# Shaping a minibinder against a PIN domain protein

The target is a PIN domain-containing protein from Gemmatimonadota. The site lies mostly toward its C-terminal end, where helix, strand and loop residues offer a mix of hydrophobic, polar and acidic side chains.

Target sequence: MKLLLDINVLLDVLLRREPWDESAAHLLTRIERGEASGFVAGHTLTTIHYIVSRARDRQSAAAAISDLLRFLDVVPVEKVDFSQALVLPIDDFEDAVQGAAALKIGADYVVTRDEAGFRALSIPSVNPGEILSLL

The starting design, a 92-residue minibinder: MSYREEIKRLGREHGVPASQYQAIVAWDRAVDEGVADNPRRQRVIYRAAVYARRDIVAALESEDFTDEQRAFREFLLEELDEAIADLEELMQ

The two are predicted to dock like this:
Amino acid sequence: MKLLLDINVLLDVLLRREPWDESAAHLLTRIERGEASGFVAGHTLTTIHYIVSRARDRQSAAAAISDLLRFLDVVPVEKVDFSQALVLPIDDFEDAVQGAAALKIGADYVVTRDEAGFRALSIPSVNPGEILSLL
Amino acid sequence: MSYREEIKRLGREHGVPASQYQAIVAWDRAVDEGVADNPRRQRVIYRAAVYARRDIVAALESEDFTDEQRAFREFLLEELDEAIADLEELMQ
């Protein structure tokens, strides 16, 4: 089962953002154990590094990226993916690029706590707590 | 090979997205593990089953499938309908 992880699910864990961090962390643990294939869009890794660097420090950001790369696959985001994102009916462009990445890999779910932001996508969305009931 | 493993294997073989069969797998596991009476789990699996059913019906109406690919999707519809009926009874 292929899961496209919304950047905010990853940030909830990395920055310990309550109350969402617990179910997100549980999901990442189960992905690390091989119970699903976790994917992250390539453009979000640089955004994660920037956000964690400013919230903590550069060493923490580098460690976070290294940890994510141990068990998450990275979706390369190419010119065609950006072009597709522009025509997706998703208001936020960064989310639209994540949606294009999900379509590119044939993701089974987009994992996000903002289902409404991805509702127009043909791929169903679920929050981390819900996907735990499906795994 | 277990029922759940066979469903997953056939899903991959026939090119079915996991979202279209995972509710069957999750419901069978919940029954086997004795956690089928959890209301939140029931609602999550029910929603996934209803969406999977809708998506399979749409695919059968819009795509060209081999006889085997069609037969497996029709089998999934039967399994989804059974799970939906069970869940609707429990959720009342």

Nothing here is measured in a lab: the structures and the effect of every edit are computed predictions.

The binder meets the site with its second and third helices. Each step edits the template, meaning the best design so far, and is compared with it.

## Around target Ser133 and the chain's end

Binder Arg41, on helix 3, only grazes target Ser133, and its neighbour Ile45 brushes target Ser133 and Leu134. Would you class R41L/I45V as enhancing, reducing or neutral for predicted affinity?

It is strongly reducing, and the model can no longer place the binder with confidence. Such light contacts hardly explain the loss, and we cannot divide the blame between the edits.

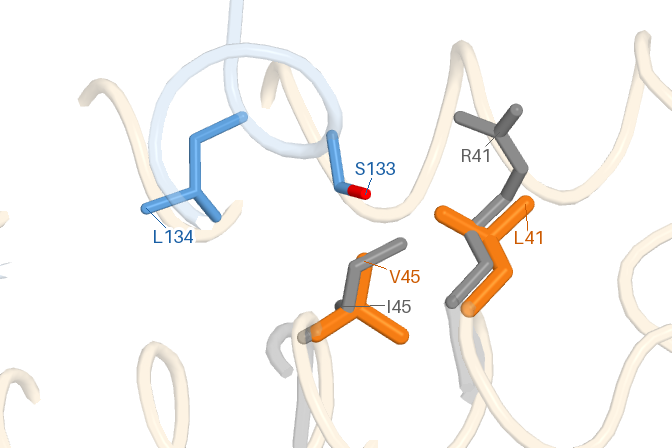
R41L/I45V is laid onto the earlier design's pose beside target Ser133 and Leu134, with old side chains gray, new ones orange and target residues blue. The close-ups each come from a single predicted structure, whose polar contacts are dashed; only those that persist from model to model count as bonds in the text.

Now take binder Arg41 alone, with its faint touch on target Ser133. Is R41F good or bad for predicted binding?

Very bad: again no reliable pose emerges. A flexible, charged side chain may suit this spot beside a hydroxyl group better than a hydrophobic ring does.

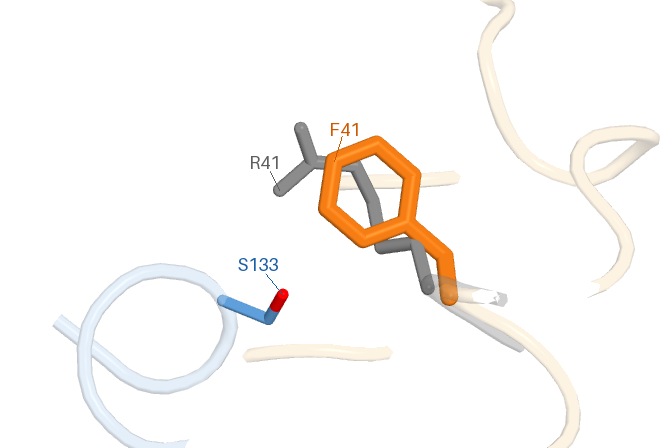
R41F is shown beside target Ser133.

Binder Arg29, on helix 2, hydrogen-bonds to the backbone of target Leu135, while Ile45 lightly touches target Ser133 and Leu134. Would R29M/I45L be expected to bind any differently from the template?

Yes, far more weakly, with no dependable pose. Methionine cannot donate arginine's side-chain hydrogen bond, which is a plausible cause, although I45L may contribute.

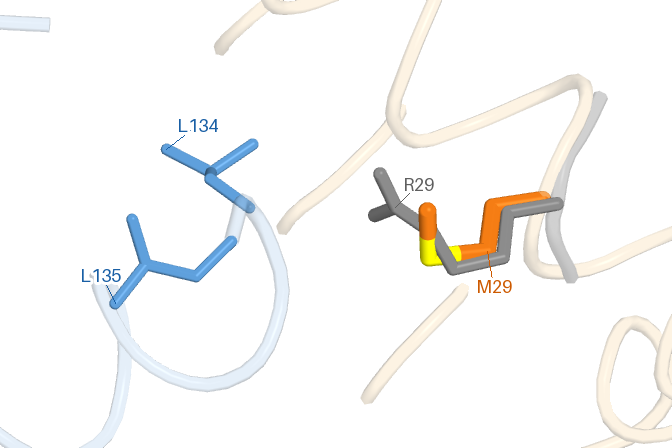
R29M is laid onto the earlier design's pose near target Leu134 and Leu135.

## The surface around target Leu134

Binder Ala48, on helix 3, rests its methyl group against target Leu134. In which direction does A48F push predicted binding?

Sharply upward, and this variant becomes the template. Phe48 keeps target Leu134 and also reaches Tyr109, Val126 and Glu130. Elsewhere, binder Ser19 gains contact with target Pro124, while binder Ala18 loses target Met1. The ring probably fills a largely hydrophobic hollow that alanine leaves empty.

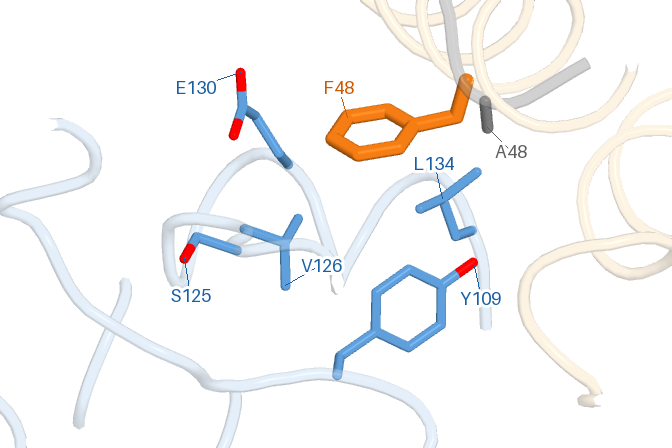
A48F is shown among target Tyr109, Ser125, Val126, Glu130 and Leu134.

Binder Ala26 also lies against target Leu134, from helix 2. Does the A26W variant gain or lose predicted affinity?

It loses a great deal, and its placement becomes uncertain. Helix 2 probably sits too close to the target here to admit an indole ring.

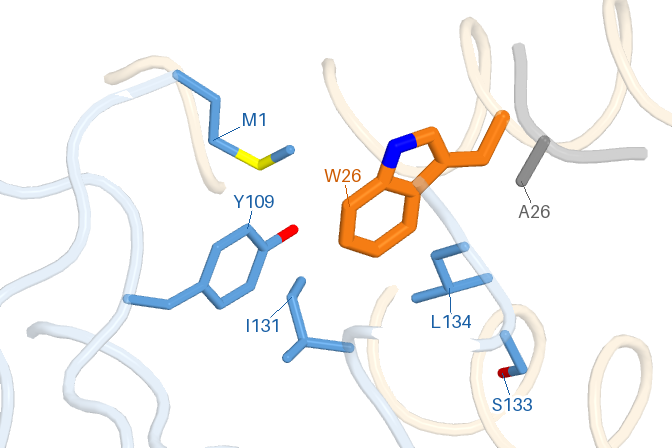
A26W is shown with target Met1, Tyr109, Ile131, Ser133 and Leu134.

Binder Gln22 nestles against target Met1 and Leu134 and hydrogen-bonds to the Leu134 backbone. What does Q22T do to the modelled bound state?

It greatly destabilises it. Thr22 still touches both residues, but the hydrogen bond is gone. Threonine is probably too short to reach that backbone, and packing alone seems a poor substitute.

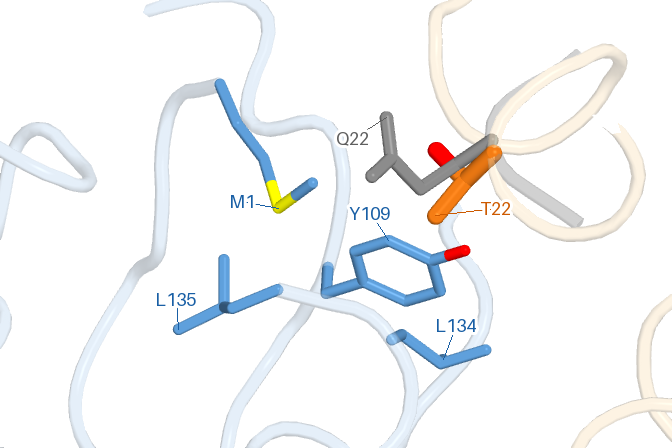
Q22T is shown with target Met1, Tyr109, Leu134 and Leu135.

## The edges at target Ser133 and Asp108

Binder Arg41 still just brushes target Ser133, but the template now carries Phe48. In this setting, is R41F enhancing, reducing or neutral for predicted affinity?

It is reducing. This time a pose survives, perhaps because Phe48 anchors it, and Phe41 lies against target Ser133. Closer contact apparently does not make up for losing a polar side chain.

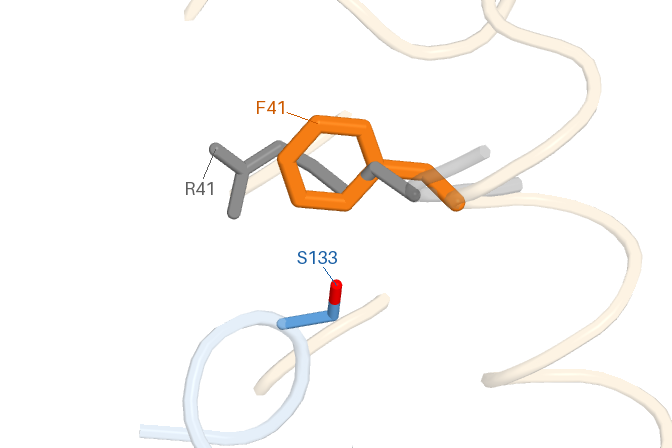
R41F is shown next to target Ser133.

Binder Ala18, on helix 2, sits against target Asp108 and forms a backbone hydrogen bond with it. Is A18E good or bad for modelled binding?

Decidedly bad. Glu18 keeps those interactions, touches target Met1 and hydrogen-bonds to its backbone. However, it also brings a negative charge close to target Asp108, and that repulsion probably outweighs the additions.

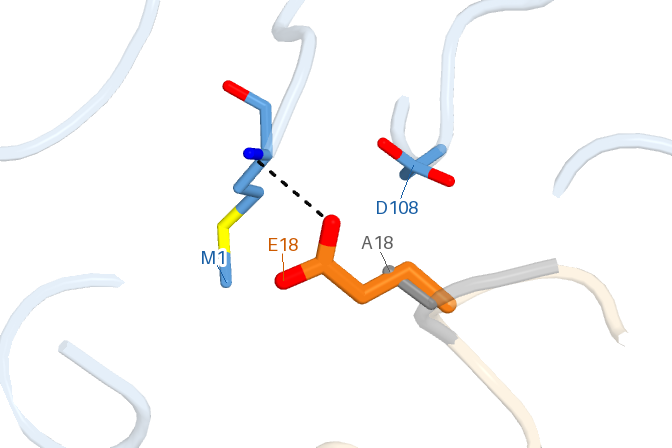
A18E is shown with target Met1 and Asp108.

Return to binder Arg41 and its slight contact with target Ser133. Would R41Y change how the binder is predicted to bind?

Yes, it is predicted to bind more weakly. Tyr41 merely skims target Ser133, and its hydroxyl finds no hydrogen bond to the target. The contacts say little, but both rings tried here fall short of arginine.

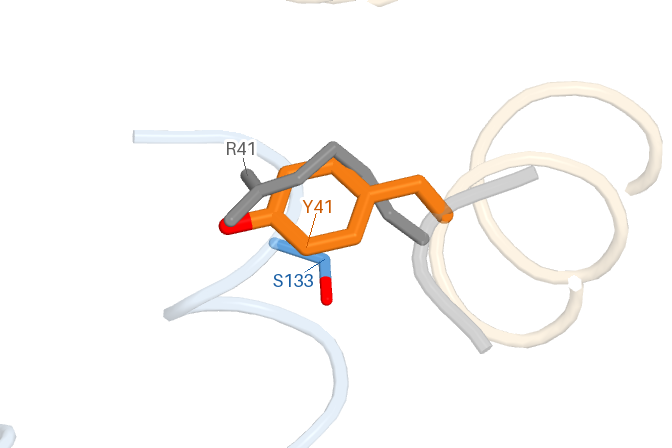
R41Y is shown beside target Ser133.

## Target Tyr109, Pro124 and Glu130

Binder Ser19 lies against target Tyr109 and Pro124, and binder Arg47 forms a salt bridge with target Glu130. Which way does S19N/R47Q move predicted binding?

Downward. Asn19 keeps both contacts, adds target Asp108 and hydrogen-bonds to its backbone. Gln47, though, hardly reaches target Glu130, and binder Phe48 loses that residue too. The missing salt bridge is a likely cost, but the paired edits prevent a firm assignment.

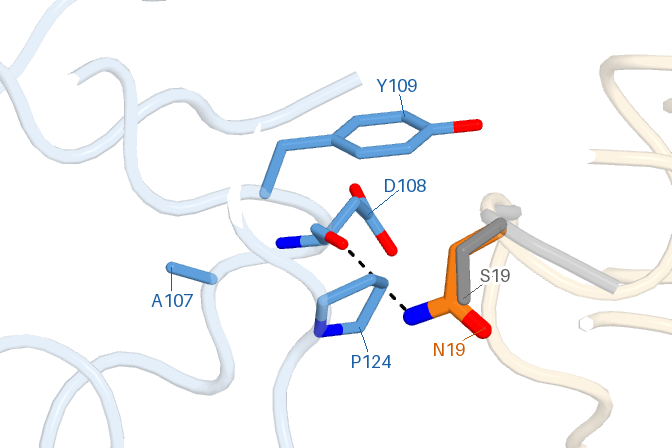
S19N is shown with target Ala107, Asp108, Tyr109 and Pro124.

Binder Phe48 spans target Tyr109, Val126, Glu130 and Leu134. Is predicted affinity gained or lost with F48V?

Much of it is lost, and the model settles on no convincing pose. Valine is hydrophobic, but probably too short to bridge these residues as the ring does.

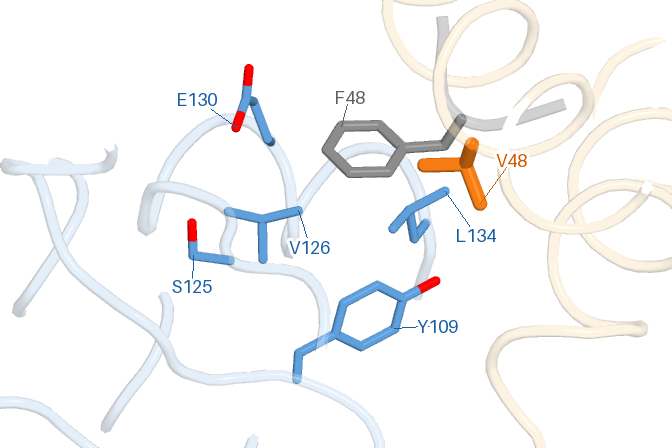
F48V is shown among target Tyr109, Ser125, Val126, Glu130 and Leu134.

Consider binder Arg47 alone, paired with target Glu130. How does R47E affect the computed bound state?

It destabilises it severely, leaving no trustworthy pose. Reversing the charge presumably turns attraction to the target's glutamate into repulsion.

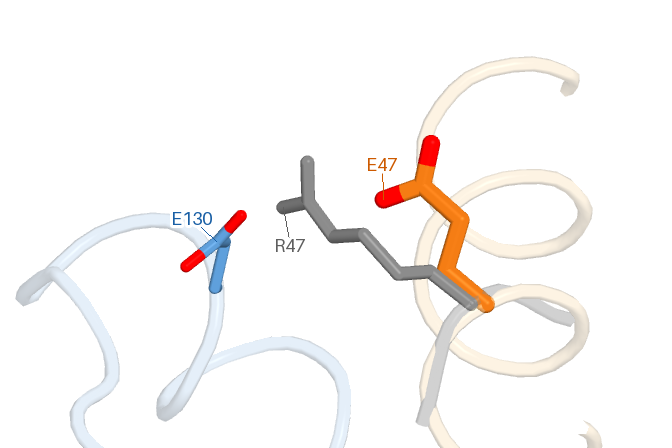
R47E is shown near target Glu130.

Binder Ser19 touches target Tyr109 and Pro124. Does S19A count as enhancing, reducing or neutral for predicted affinity?

Reducing. Ala19 keeps target Tyr109 but no longer reaches Pro124. Serine's hydroxyl seems to provide useful reach, even without a hydrogen bond to the target.

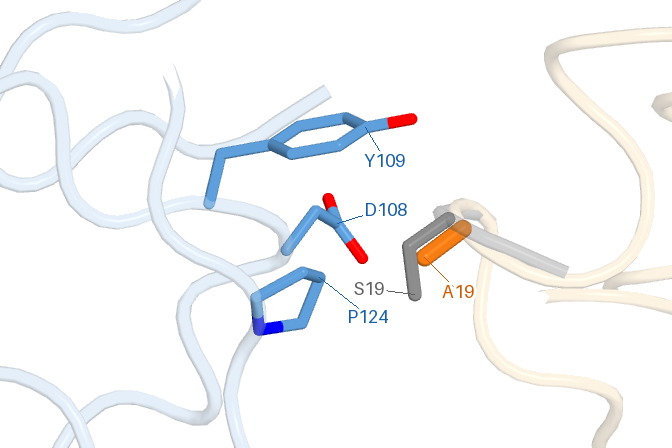
S19A is shown with target Asp108, Tyr109 and Pro124.

Back at binder Phe48, the ring sits among target Tyr109, Val126, Glu130 and Leu134. Is F48W good or bad for predicted binding?

Very bad, with no secure placement of the binder. Tryptophan is probably too bulky for the hollow. Together with alanine and valine, it suggests a narrow window of size and shape.

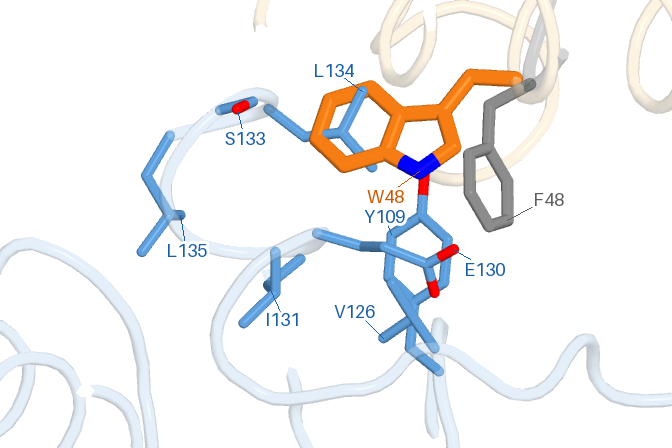
F48W is laid onto the earlier design's pose among target Tyr109, Val126, Glu130, Ile131, Ser133, Leu134 and Leu135.

## Where helix 3 meets target Glu115 and Ser133

Binder Tyr51 makes only glancing contact with target Glu115. Would Y51V be expected to bind any differently from the template?

Yes, more strongly, and this variant is the new template. Val51 just grazes target Pro124 instead. Neither faint contact explains the gain, though removing a bulky ring may let nearby side chains settle.

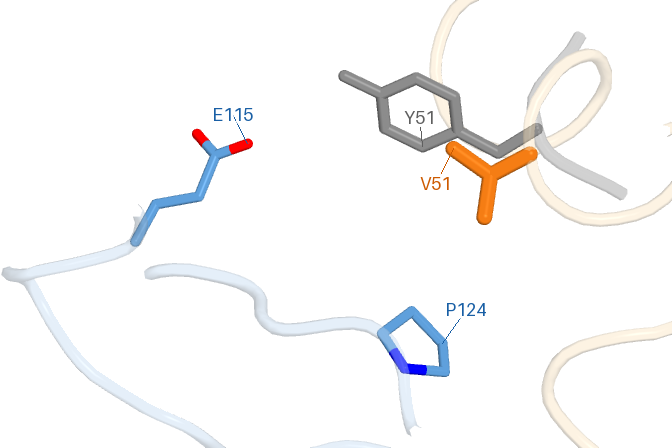
Y51V is shown with target Glu115 and Pro124.

In this template, binder Arg47 forms salt bridges with both target Glu115 and Glu130, while binder Arg41 still skims target Ser133. In which direction does R41D/R47K push predicted binding?

Upward, so both edits are carried forward. Asp41 hydrogen-bonds to target Ser133, and Lys47 preserves both salt bridges. A short carboxylate is a natural partner for a serine hydroxyl, but neither edit is tested alone, so the credit belongs to the pair.

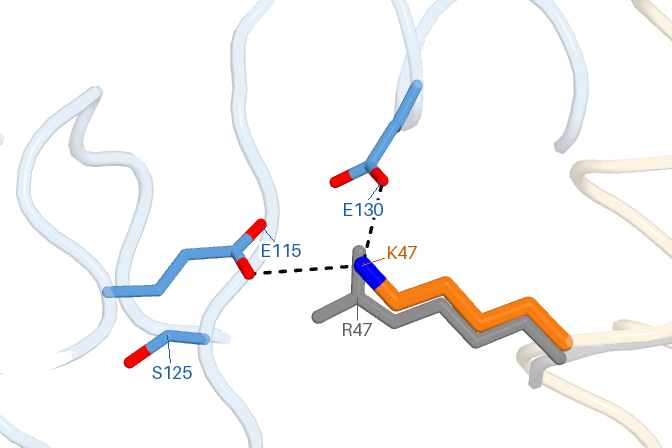
R47K is shown with target Glu115, Ser125 and Glu130.

## Both helices against target Leu134

Binder Ala26 remains tucked against target Leu134. Does the A26L variant gain or lose predicted affinity?

It loses heavily, and the pose is no longer dependable. Leucine fares as tryptophan does here, suggesting room for little more than a methyl group.

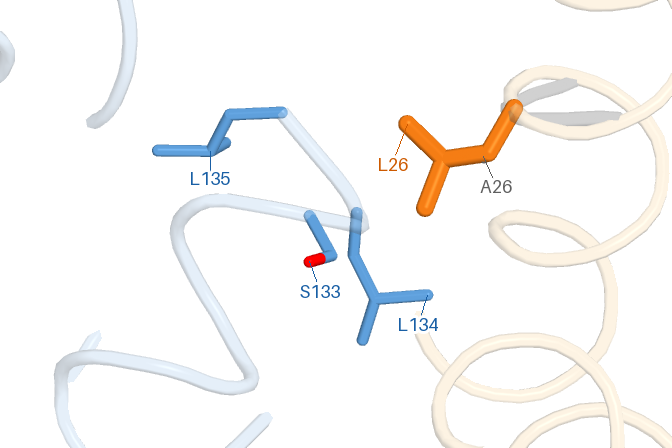
A26L is laid onto the earlier design's pose beside target Ser133, Leu134 and Leu135.

Binder Ile45 brushes target Ser133 and Leu134, and binder Phe48 contacts target Tyr109, Val126, Glu130 and Leu134. How would you describe the effect of I45L/F48Y on the modelled bound state?

It is destabilised. Leu45 makes the same faint contacts. Tyr48 keeps the ring's partners and adds hydrogen bonds to target Glu130 and the Ser125 backbone, but binder Val44 loses target Leu134. The hydroxyl may shift the helix or be costly to bury, though I45L could equally be responsible.

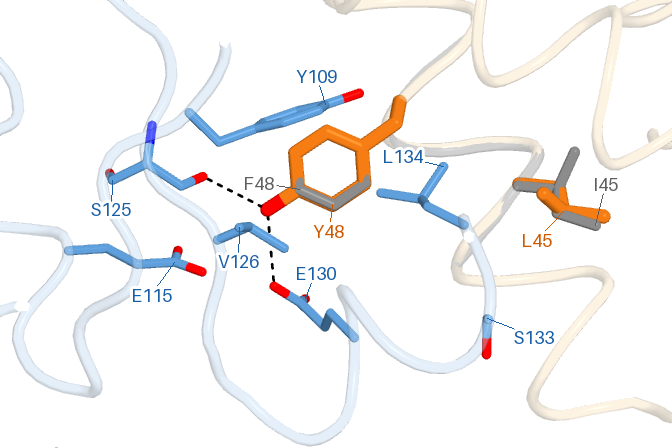
I45L/F48Y is shown with target Tyr109, Glu115, Ser125, Val126, Glu130, Ser133 and Leu134.

## What this target wants from a binder

The best design combines A48F, Y51V and R41D/R47K. It is predicted to bind far better than the starting design, and its interface is modelled with confidence.

Final sequence: MSYREEIKRLGREHGVPASQYQAIVAWDRAVDEGVADNPRDQRVIYKFAVVARRDIVAALESEDFTDEQRAFREFLLEELDEAIADLEELMQ

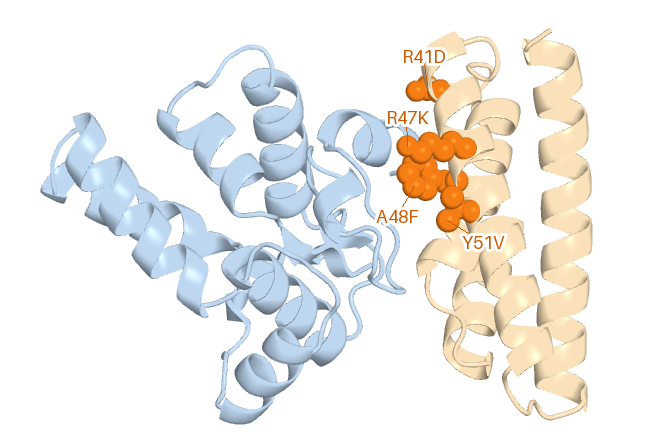
The whole final complex is shown with the target pale blue, the binder pale orange and the side chains that differ from the start as orange spheres.

The predictions favor a close fit around target Leu134, which binder Gln22, Ala26, Val44 and Phe48 all touch. Binder position 48 does best with phenylalanine, reaching across to target Tyr109 and Val126, while position 26 does best staying as small as alanine.

Around that core, they favor well-matched polar groups. On the binder, that means glutamine at 22 and probably arginine at 29 for the target's backbone, and a positive charge at 47 for target Glu115 and Glu130. Aspartate at 41, facing target Ser133, does well in combination with Lys47. Alanine at 18, serine at 19 and valine at 51 complete the preferred set.

The predictions argue against acidic side chains at binder positions 18 and 47, aromatic rings at 41, bulk at 26, and valine or tryptophan at 48. They also caution against trusting extra hydrogen bonds on their own: the variants carrying Glu18, Asn19 and Tyr48 all gain some, yet each is predicted to bind less well than its template.